An isoleucine set between two glycines, in a loop just ahead of a helix, marks this site on methylated-DNA--[protein]-cysteine S-methyltransferase. The binder is an antibody Fv.

Target sequence: MQSKSFYAKVYKIVSKIPKGKVATYQTIARLAGSPGAARAVGTAMKNNPDMKTIPCHRVVGSDGKMRGYSAGIGIITKIQMLKAEGVDIVGDRAQLQTSAWKT

Starting design: VH: EVQLVESGGGLVKPGGSLRLSCAASGFTFSKYVMHWVRQTPEKRLEWVATISDNGSYIYFPDSVKGRFTISRDNAKNSLYLQMNSLRAEDTAVYYCARTSVTILGGHALFLDVWGQGTTVTVSS VL: DIVMTQTPLSLSVTPGQPASISCKSSQRLLKYFGYAWLNWYLQKPGQSPQLLIYYVSIRASGVPDRFSGSGSGTDFTLKISRVEAEDVGVYYCMQLFQVPLTFGGGTKVEIK

Predicted complex (target, then binder):
């Protein structure tokens, strides 16, 4: 599994995702220095120690779909939160063309 | 005027089935996450089901999972609860309720409109 | 599951006097968007529940300012500064922090 420093990097990077934007698990893994570790990013989001400062709801699949969310009413809450922030959602997909975080 | 009207309640024996309906009016039904909440004879409120605005995501508590099905018909502005394998503890007044998916104005993420309720009694 | 415990179970209040209702959660209700997802509902006699307060402290549209909510973590309070006859009914707290969504057991408020 990934090191403690990898998870710390993931949380720091996710904390920078602006309101109204999303990033994919793959993008976060790449920025954290482990491009093949998208699944480990997913584990980090599930185990988020501080949802107040680490906006894990802004991390989505490469197809724009929600993979899970531990707060509220699960994926429904994640979609509601993203819509509230101005993320472009069509059906159950965040529109990466318009809403992806440009790093 | 925003309204939700439940129907389909009645008396049913344990193990039986019942289908509840909720008719929505006065708002764009297809934009709202919808819920069923029940109130027991002891006046406890219990969440029963949630369905997303397009119907793609559905959630139940363990107490009804596998026995109840929630659905919606956005063309008819209608929400449904199919209740199977009913038990005495399912006896309650069943409410439908909405949660706004629109965050502007602070209406999202809470149950802001409830219907009048429909009574389900499960008894021998 | 998050258990929501309300106290007292009932209140009998002289008109014009304050009332205070406690709601405690079995787990911390962390903030999302800067808000804890804890709501209050009032069920007047013969009526369905109506939203009173959302996000701990924000009054729903049309709710008088004599109602106020506060709290954080596991401890939440609804206060009515001066109880009026129209305030009678059963008050419920509700958490939307995680599924299953759960309500407090209710606090019945009556006029003495």
């Amino acid at each position: 599994m990934q090191s403690k420093s990898f998870y710390a990097k993931v949380y720091k990077i996710v904390s920078k995702i602006p309101k109204g934007k999303v990033a994919t698990y793959q993008t976060i893994a790449r920025l954290a220095g482990s491009p093949g570790a998208a699944r480990a990013v997913g584990t980090a989001m599930k185990n988020n120690p501080d949802m107040k400062t680490i906006p894990c709801h802004r991390v989505v699949g490469s197809d724009g779909k929600m993979r899970g969310y531990s707060a509220g009413i699960g994926i429904i809450t994640k979609i509601q939160m993203l819509k509230a922030e101005g993320v472009d959602i069509v059906g159950d997909r965040a529109q990466l063309q318009t809403s992806a975080w440009k790093t | 005027e925003v309204q939700l009207v439940e129907s389909g309640g009645g008396l049913v024996k344990p193990g039986g089935s019942l289908r509840l309906s909720c008719a929505a009016s006065g708002f764009t039904f297809s934009k709202y996450v919808m819920h069923w909440v029940r109130q027991t004879p002891e006046k406890r409120l219990e969440w029963v089901a949630t369905i997303s605005d397009n119907g793609s995501y559905i959630y139940f508590p363990d107490s009804v999972k596998g026995r109840f099905t929630i659905s919606r018909d956005n063309a008819k502005n209608s929400l449904y609860l199919q209740m199977n394998s009913l038990r005495a503890e399912d006896t309650a007044v069943y409410y439908c309720a909405r949660t706004s998916v629109t965050i502007l104005g602070g209406h999202a993420l809470f149950l802001d409109v409830w219907g009048q309720g429909t009574t389900v009694t499960v008894s021998s | 599951d998050i258990v929501m415990t309300q106290t007292p179970l009932s209140l009998s209040v002289t008109p014009g006097q304050p009332a205070s209702i406690s709601c405690k959660s079995s787990q911390r209700l962390l903030k999302y968007f800067g808000y804890a997802w804890l709501n209050w509902y009032l069920q007047k006699p013969g009526q369905s529940p109506q939203l009173l307060i959302y996000y701990v402290s924000i009054r729903a549209s049309g709710v008088p300012d004599r109602f106020s909510g506060s709290g954080s973590g596991t401890d939440f309070t609804l206060k009515i500064s001066r109880v009026e006859a129209e305030d009678v009914g059963v008050y419920y707290c509700m958490q939307l922090f995680q599924v299953p969504l759960t309500f407090g057991g209710g606090t019945k408020v009556e006029i003495k």

All structures are predicted, and effects on binding are judged from those computed interfaces, not measured. Binder residues carry H: for heavy or L: for light, and target residues have no prefix. Numbering is sequential along each chain.

At the start, H:Thr50, H:Tyr59, L:Val99 and L:Leu101 surround that isoleucine, Ile73. Along the helix, H:Tyr57 covers Ile75, Ile76 and Ile79, and H:Asp53 forms a salt bridge with Lys83. Each mutant is built from and compared with the parent, the best design so far.

## Mutant 1

H:H107F/L:F33Y is predicted to stabilize the complex and becomes the parent. H:His107 has no steady contact, whereas phenylalanine rests on Met81. L:Tyr33 stays against Met81 and Glu85, leaves Ala84, and adds hydrogen bonds to His57 and Glu85. A ring suits methionine and a hydroxyl suits its polar neighbours, so either swap may contribute.

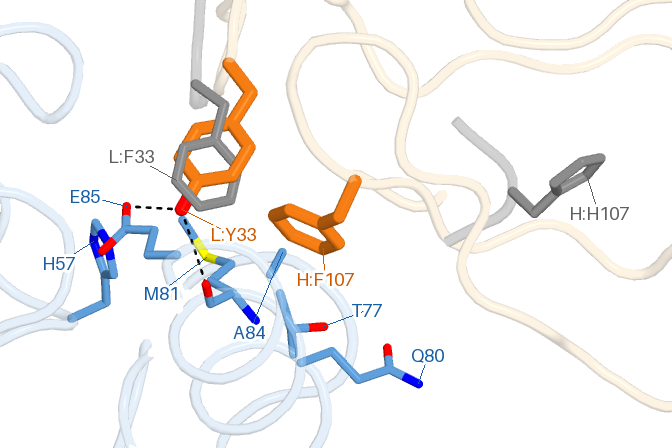
L:F33Y and H:H107F beside His57, Met81 and Glu85, with old side chains gray, new ones orange and target residues blue. Each close-up shows one of several predicted models, with close polar atoms joined by dashes; the text counts only contacts that most of the models share.

## Mutant 2

H:D53E/H:L109Y/L:W37F comes out far behind in the prediction. H:Glu53 loses the Lys83 salt bridge, and L:Phe37 gives up tryptophan's packing against Ala71, Gly72 and Thr77. These losses probably outweigh the new hydrogen bonds from H:Tyr109 to the backbone of Ile76 and Thr77.

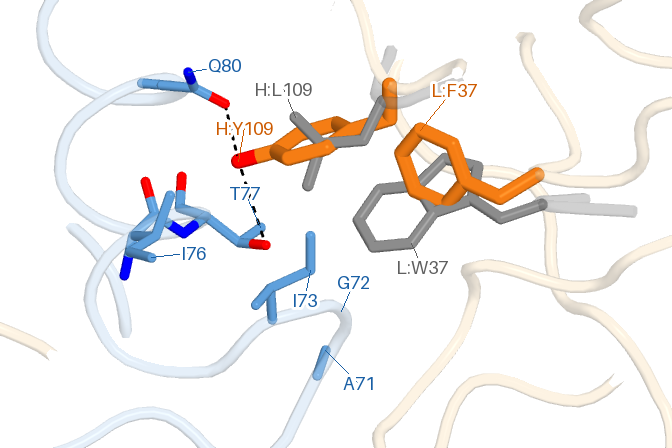
H:L109Y and L:W37F with Ala71, Gly72, Ile76 and Thr77.

## Mutant 3

H:Y59F leaves predicted binding about the same, so the parent stays. The ring still lies against Ile73 and Ile76. The Gly74 contact and the hydrogen bond to the Ile75 backbone disappear, and seem dispensable here.

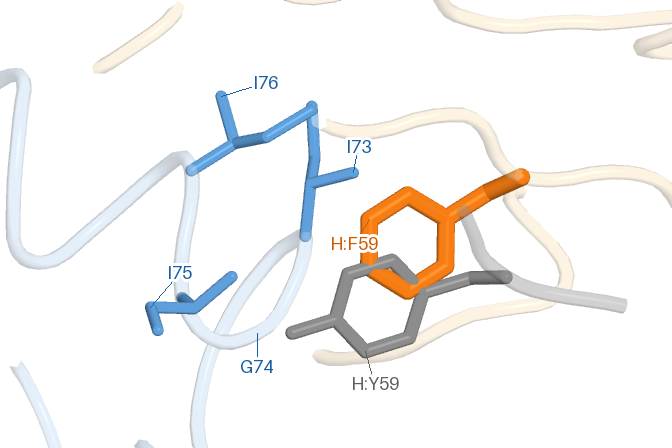
H:Y59F beside Ile73, Gly74, Ile75 and Ile76.

## Mutant 4

With L:L96I/L:V99T the prediction is a draw, and neither swap is kept. L:Ile96 meets Ile73, where leucine only grazes Gly72. L:Thr99, shaped much like valine, preserves both the Ile73 packing and the main-chain hydrogen bond with Gly72.

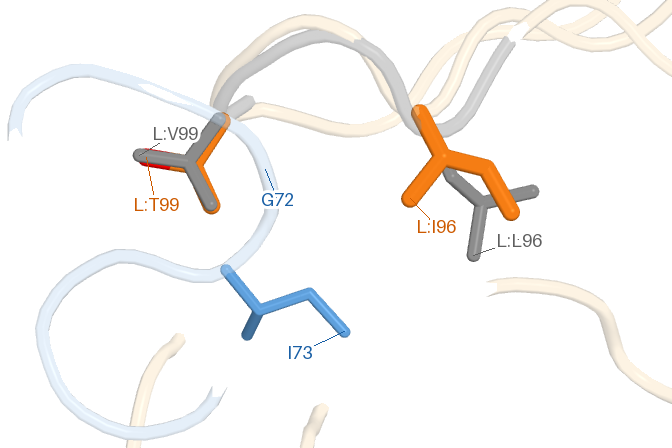
L:V99T and L:L96I next to Gly72 and Ile73.

## Mutant 5

H:T102K is far more likely to bind, by the model, and is carried forward. Neither threonine nor lysine contacts the target steadily, so direct contacts do not explain the gain. The effect may be indirect: H:Asp53 gains a hydrogen bond to Gln80, while H:Ile103 and H:Phe107 settle against Glu85.

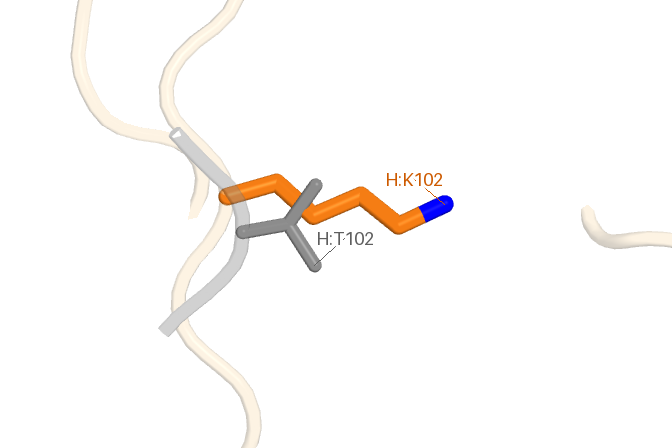
H:T102K, with the old binder laid onto the new pose and no target residue near enough to draw.

## Mutant 6

H:L109F makes no real difference to predicted stability, and the parent stands. Leucine only brushes Gly72 and Thr77, while phenylalanine packs against Thr77, Gln80 and Met81. More contact need not mean a better design.

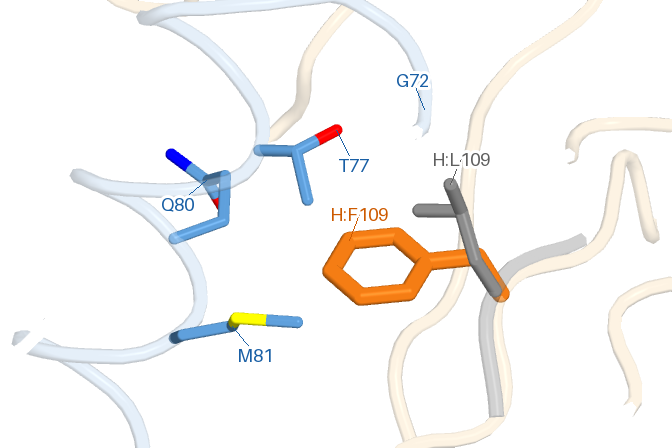
H:L109F among Gly72, Thr77, Gln80 and Met81.

## Mutant 7

L:G34N/L:Y35N is predicted to destabilize the complex. L:Tyr35 lies against Met51, Lys52 and Met81 and hydrogen-bonds to the Met51 backbone, but asparagine scarcely reaches Met81. L:Asn34 is marginal, like the glycine it replaces. Losing the ring is a plausible cause, though the glycine may matter for loop shape.

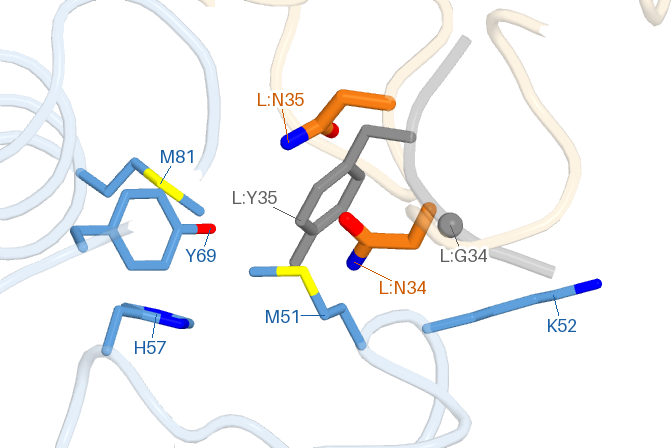
L:Y35N and L:G34N near Met51, Lys52 and Met81.

## Mutant 8

By the model, L:F97D is less likely to bind. The main-chain hydrogen bond with Gly72 survives, but L:Tyr35 loses its packing against Met51 and Lys52, and H:Asp53 its bond to Gln80. The phenylalanine may support neighbouring loops in a way a small, charged residue cannot.

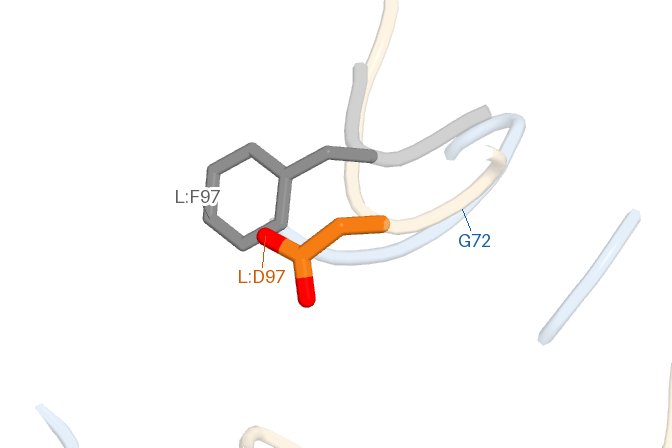
L:F97D beside Gly72.

## Mutant 9

H:N54S/H:T99E/H:L109F comes out ahead in the prediction and becomes the parent. H:Ser54 hydrogen-bonds to Asp92, which asparagine hardly reaches. H:Glu99 is peripheral, as threonine is, and H:Phe109 now packs against Gly72 and Ile73.

Elsewhere, H:Lys102 meets Ala84 and bonds to its backbone, while H:Ile103 leaves Ala84 and Glu85. H:Asp53 loses its Gln80 bond and sits near the like-charged Asp92. Since H:L109F alone is neutral, the gain probably needs another swap or the combination.

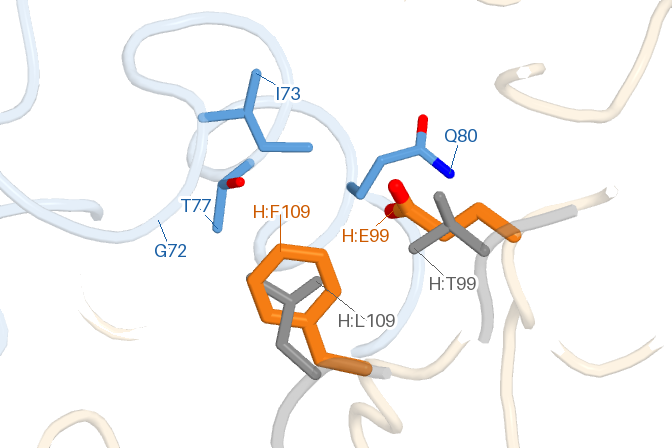
H:L109F and H:T99E with Gly72, Ile73, Thr77 and Gln80.

## Mutant 10

The model finds H:D53N/H:Y59L/L:L96T far less likely to bind. It cannot place this binder reliably, so the new contacts are unknown. The swaps remove the charge that pairs with Lys83, the ring against Ile73 and Ile76, and a leucine skirting Gly72, and their effects cannot be separated.

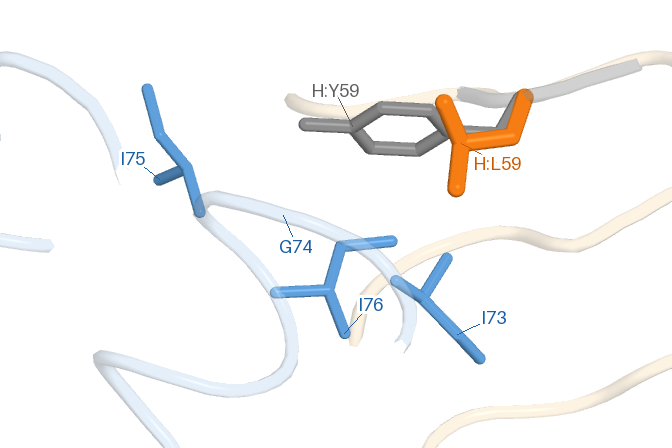
H:Y59L laid onto the parent's pose, beside Ile73, Gly74, Ile75 and Ile76.

## Mutant 11

L:K31G/L:Y33F/L:W37F falls behind in the prediction. L:Gly31 loses lysine's packing against Lys52, and L:Phe37 again has no steady contact. Lacking the hydroxyl, L:Phe33 leaves Met81 and Glu85 for the stretch from Met51 to Arg58. Its new contacts there apparently fail to cover the losses.

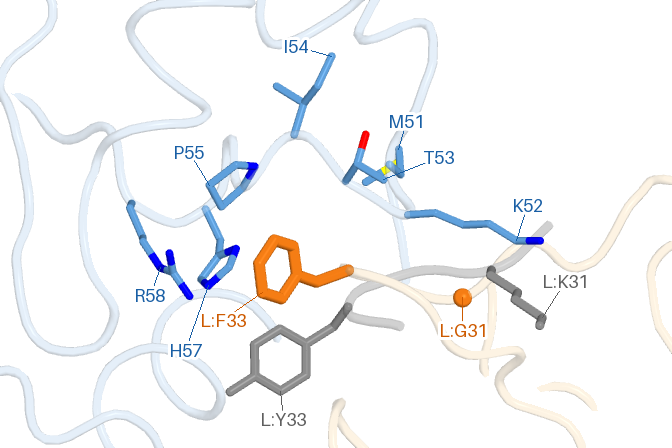
L:Y33F and L:K31G with Met51, Lys52, Pro55, His57 and Arg58.

## Mutant 12

L:W37K is predicted to destabilize the complex severely. Tryptophan spans Ala71, Gly72, Thr77 and Met81, whereas lysine merely grazes Thr77. This single swap, consistent with both mutants carrying L:W37F, suggests that the broad indole is needed to bridge loop and helix.

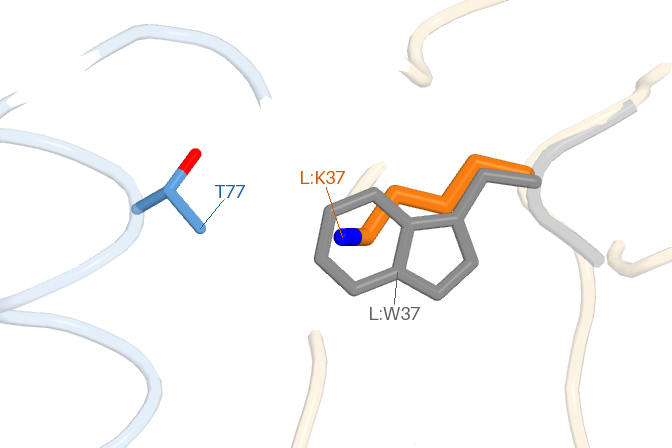
L:W37K near Thr77, with the old binder laid onto the new pose.

## Mutant 13

The prediction puts H:Y57E/H:V101A far behind the parent. H:Glu57 keeps Ile75 and Ile76 but loses Ile79 and Asp92, and H:Ala101 drops a faint contact with Gln80. A carboxylate among isoleucines, near an aspartate, is the likelier problem.

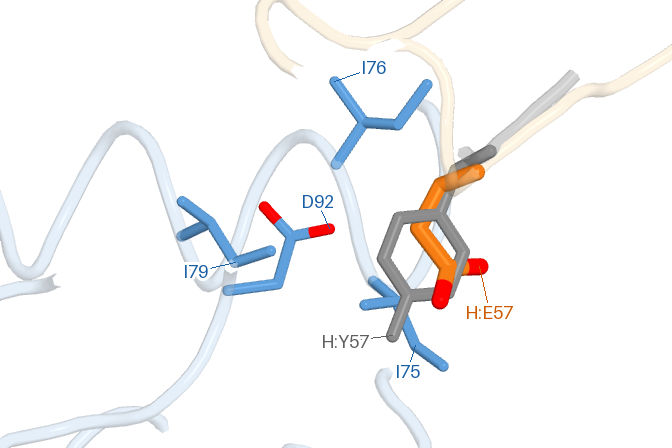
H:Y57E with Ile75, Ile76, Ile79 and Asp92.

## Mutant 14

H:Y57S/L:K31V is much less likely to bind, by the model. H:Ser57 touches Ile75 and Ile76 and hydrogen-bonds to Asp92, but misses Ile79. L:Val31 loses Lys52. Both replacements of H:Tyr57 suggest that its ring matters, although neither is tested alone.

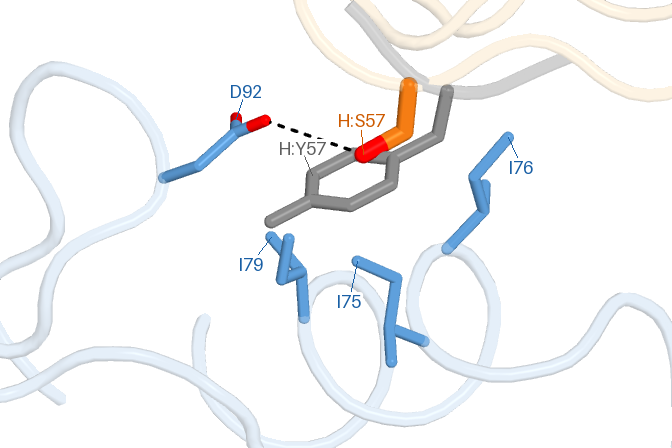
H:Y57S beside Ile75, Ile76, Ile79 and Asp92.

## Mutant 15

For H:T50F, the model predicts strong destabilization. Phenylalanine adds Ile76 to threonine's contact with Ile73, but the binder shifts, and the bonds from H:Tyr59 to Ile75 and H:Lys102 to Ala84 are lost. The ring is probably too bulky for this spot.

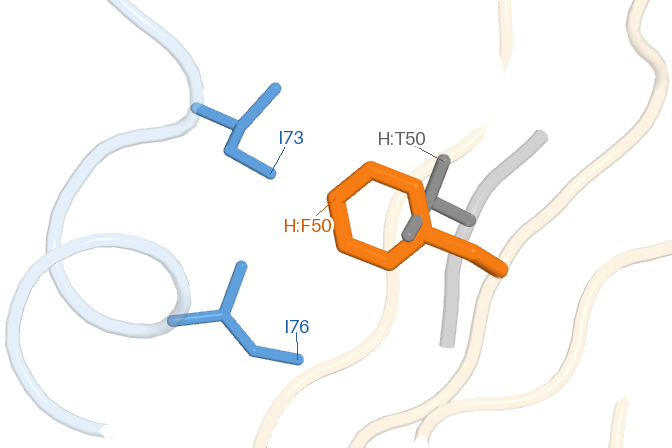
H:T50F against Ile73 and Ile76.

## Mutant 16

H:E99L comes out level in the prediction and is not kept. Glutamate skims Ile73 and Gln80, and leucine only Ile73. The pose moves, with H:Ile103 replacing H:Lys102 against Ala84. The charge of H:Glu99 appears unnecessary.

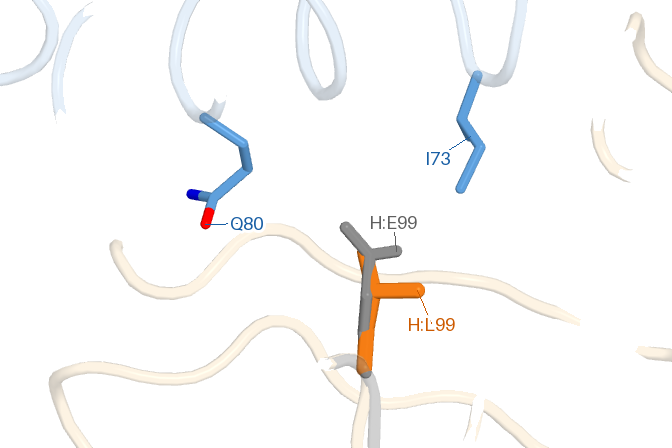
H:E99L near Ile73 and Gln80.

## Mutant 17

H:S52R/H:S54D/H:Y59F is predicted to destabilize the complex greatly. H:Arg52 keeps serine's Ile76 contact, adds Ile79 and bonds to the Gly91 backbone, but brings positive charge close to Lys83. H:Asp54 loses the hydrogen bond to Asp92, as does H:Ser56. H:Phe59 gives up the Ile75 bond, a loss tolerated earlier, so suspicion falls on the new charges.

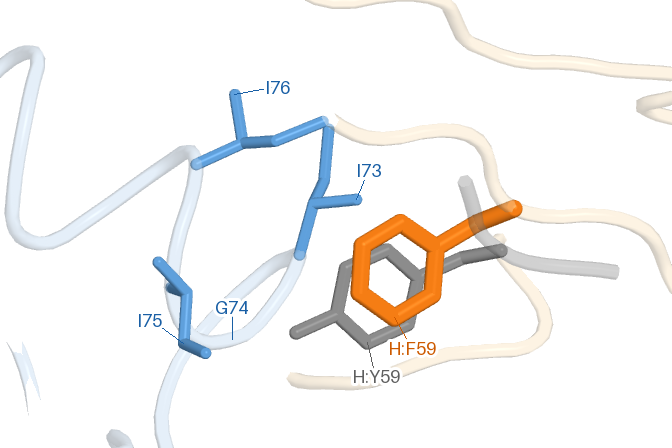
H:Y59F with Ile73, Gly74, Ile75 and Ile76.

## What the target wants

The best design is mutant 9, far ahead of the start in the prediction. It carries H:N54S/H:T99E/H:T102K/H:H107F/H:L109F/L:F33Y.

Final design: VH: EVQLVESGGGLVKPGGSLRLSCAASGFTFSKYVMHWVRQTPEKRLEWVATISDSGSYIYFPDSVKGRFTISRDNAKNSLYLQMNSLRAEDTAVYYCARESVKILGGFAFFLDVWGQGTTVTVSS VL: DIVMTQTPLSLSVTPGQPASISCKSSQRLLKYYGYAWLNWYLQKPGQSPQLLIYYVSIRASGVPDRFSGSGSGTDFTLKISRVEAEDVGVYYCMQLFQVPLTFGGGTKVEIK

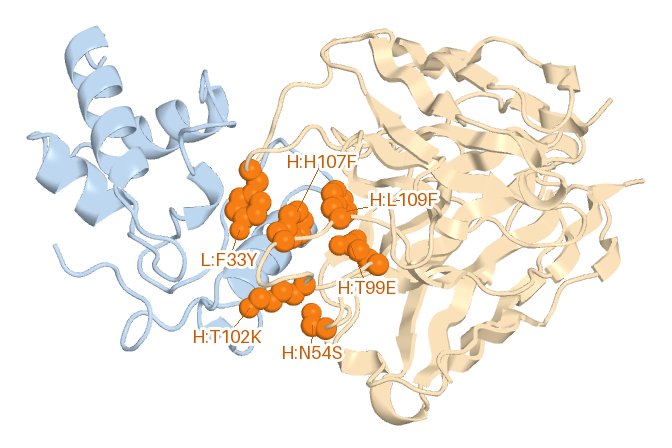
The whole final complex, with the target pale blue, the binder pale orange and side chains that differ from the start as orange spheres.

The predictions favor aromatic cover over the loop and helix: L:Trp37 across Ala71, Gly72, Thr77 and Met81, H:Tyr57 over Ile75, Ile76 and Ile79, and tyrosine or phenylalanine at H:59. Ile73 suits the compact H:Thr50, while L:Phe97 and L:Val99 hold Gly72 through their backbones. Around Met81, the favored residues are H:Phe107, L:Tyr33 and L:Tyr35, though that evidence comes from combined swaps.

At the polar edge, the model favors H:Asp53 opposite Lys83 and small hydroxyl side chains, H:Ser54 and H:Ser56, beside Asp92. Lysine at H:102 gives the clearest single predicted gain, for an uncertain reason. H:99 accepts glutamate or leucine, and H:109 leucine or phenylalanine.

The predictions argue against shrinking the interface aromatics, adding bulk at H:50, putting aspartate at L:97, and introducing like charges beside Lys83 or Asp92.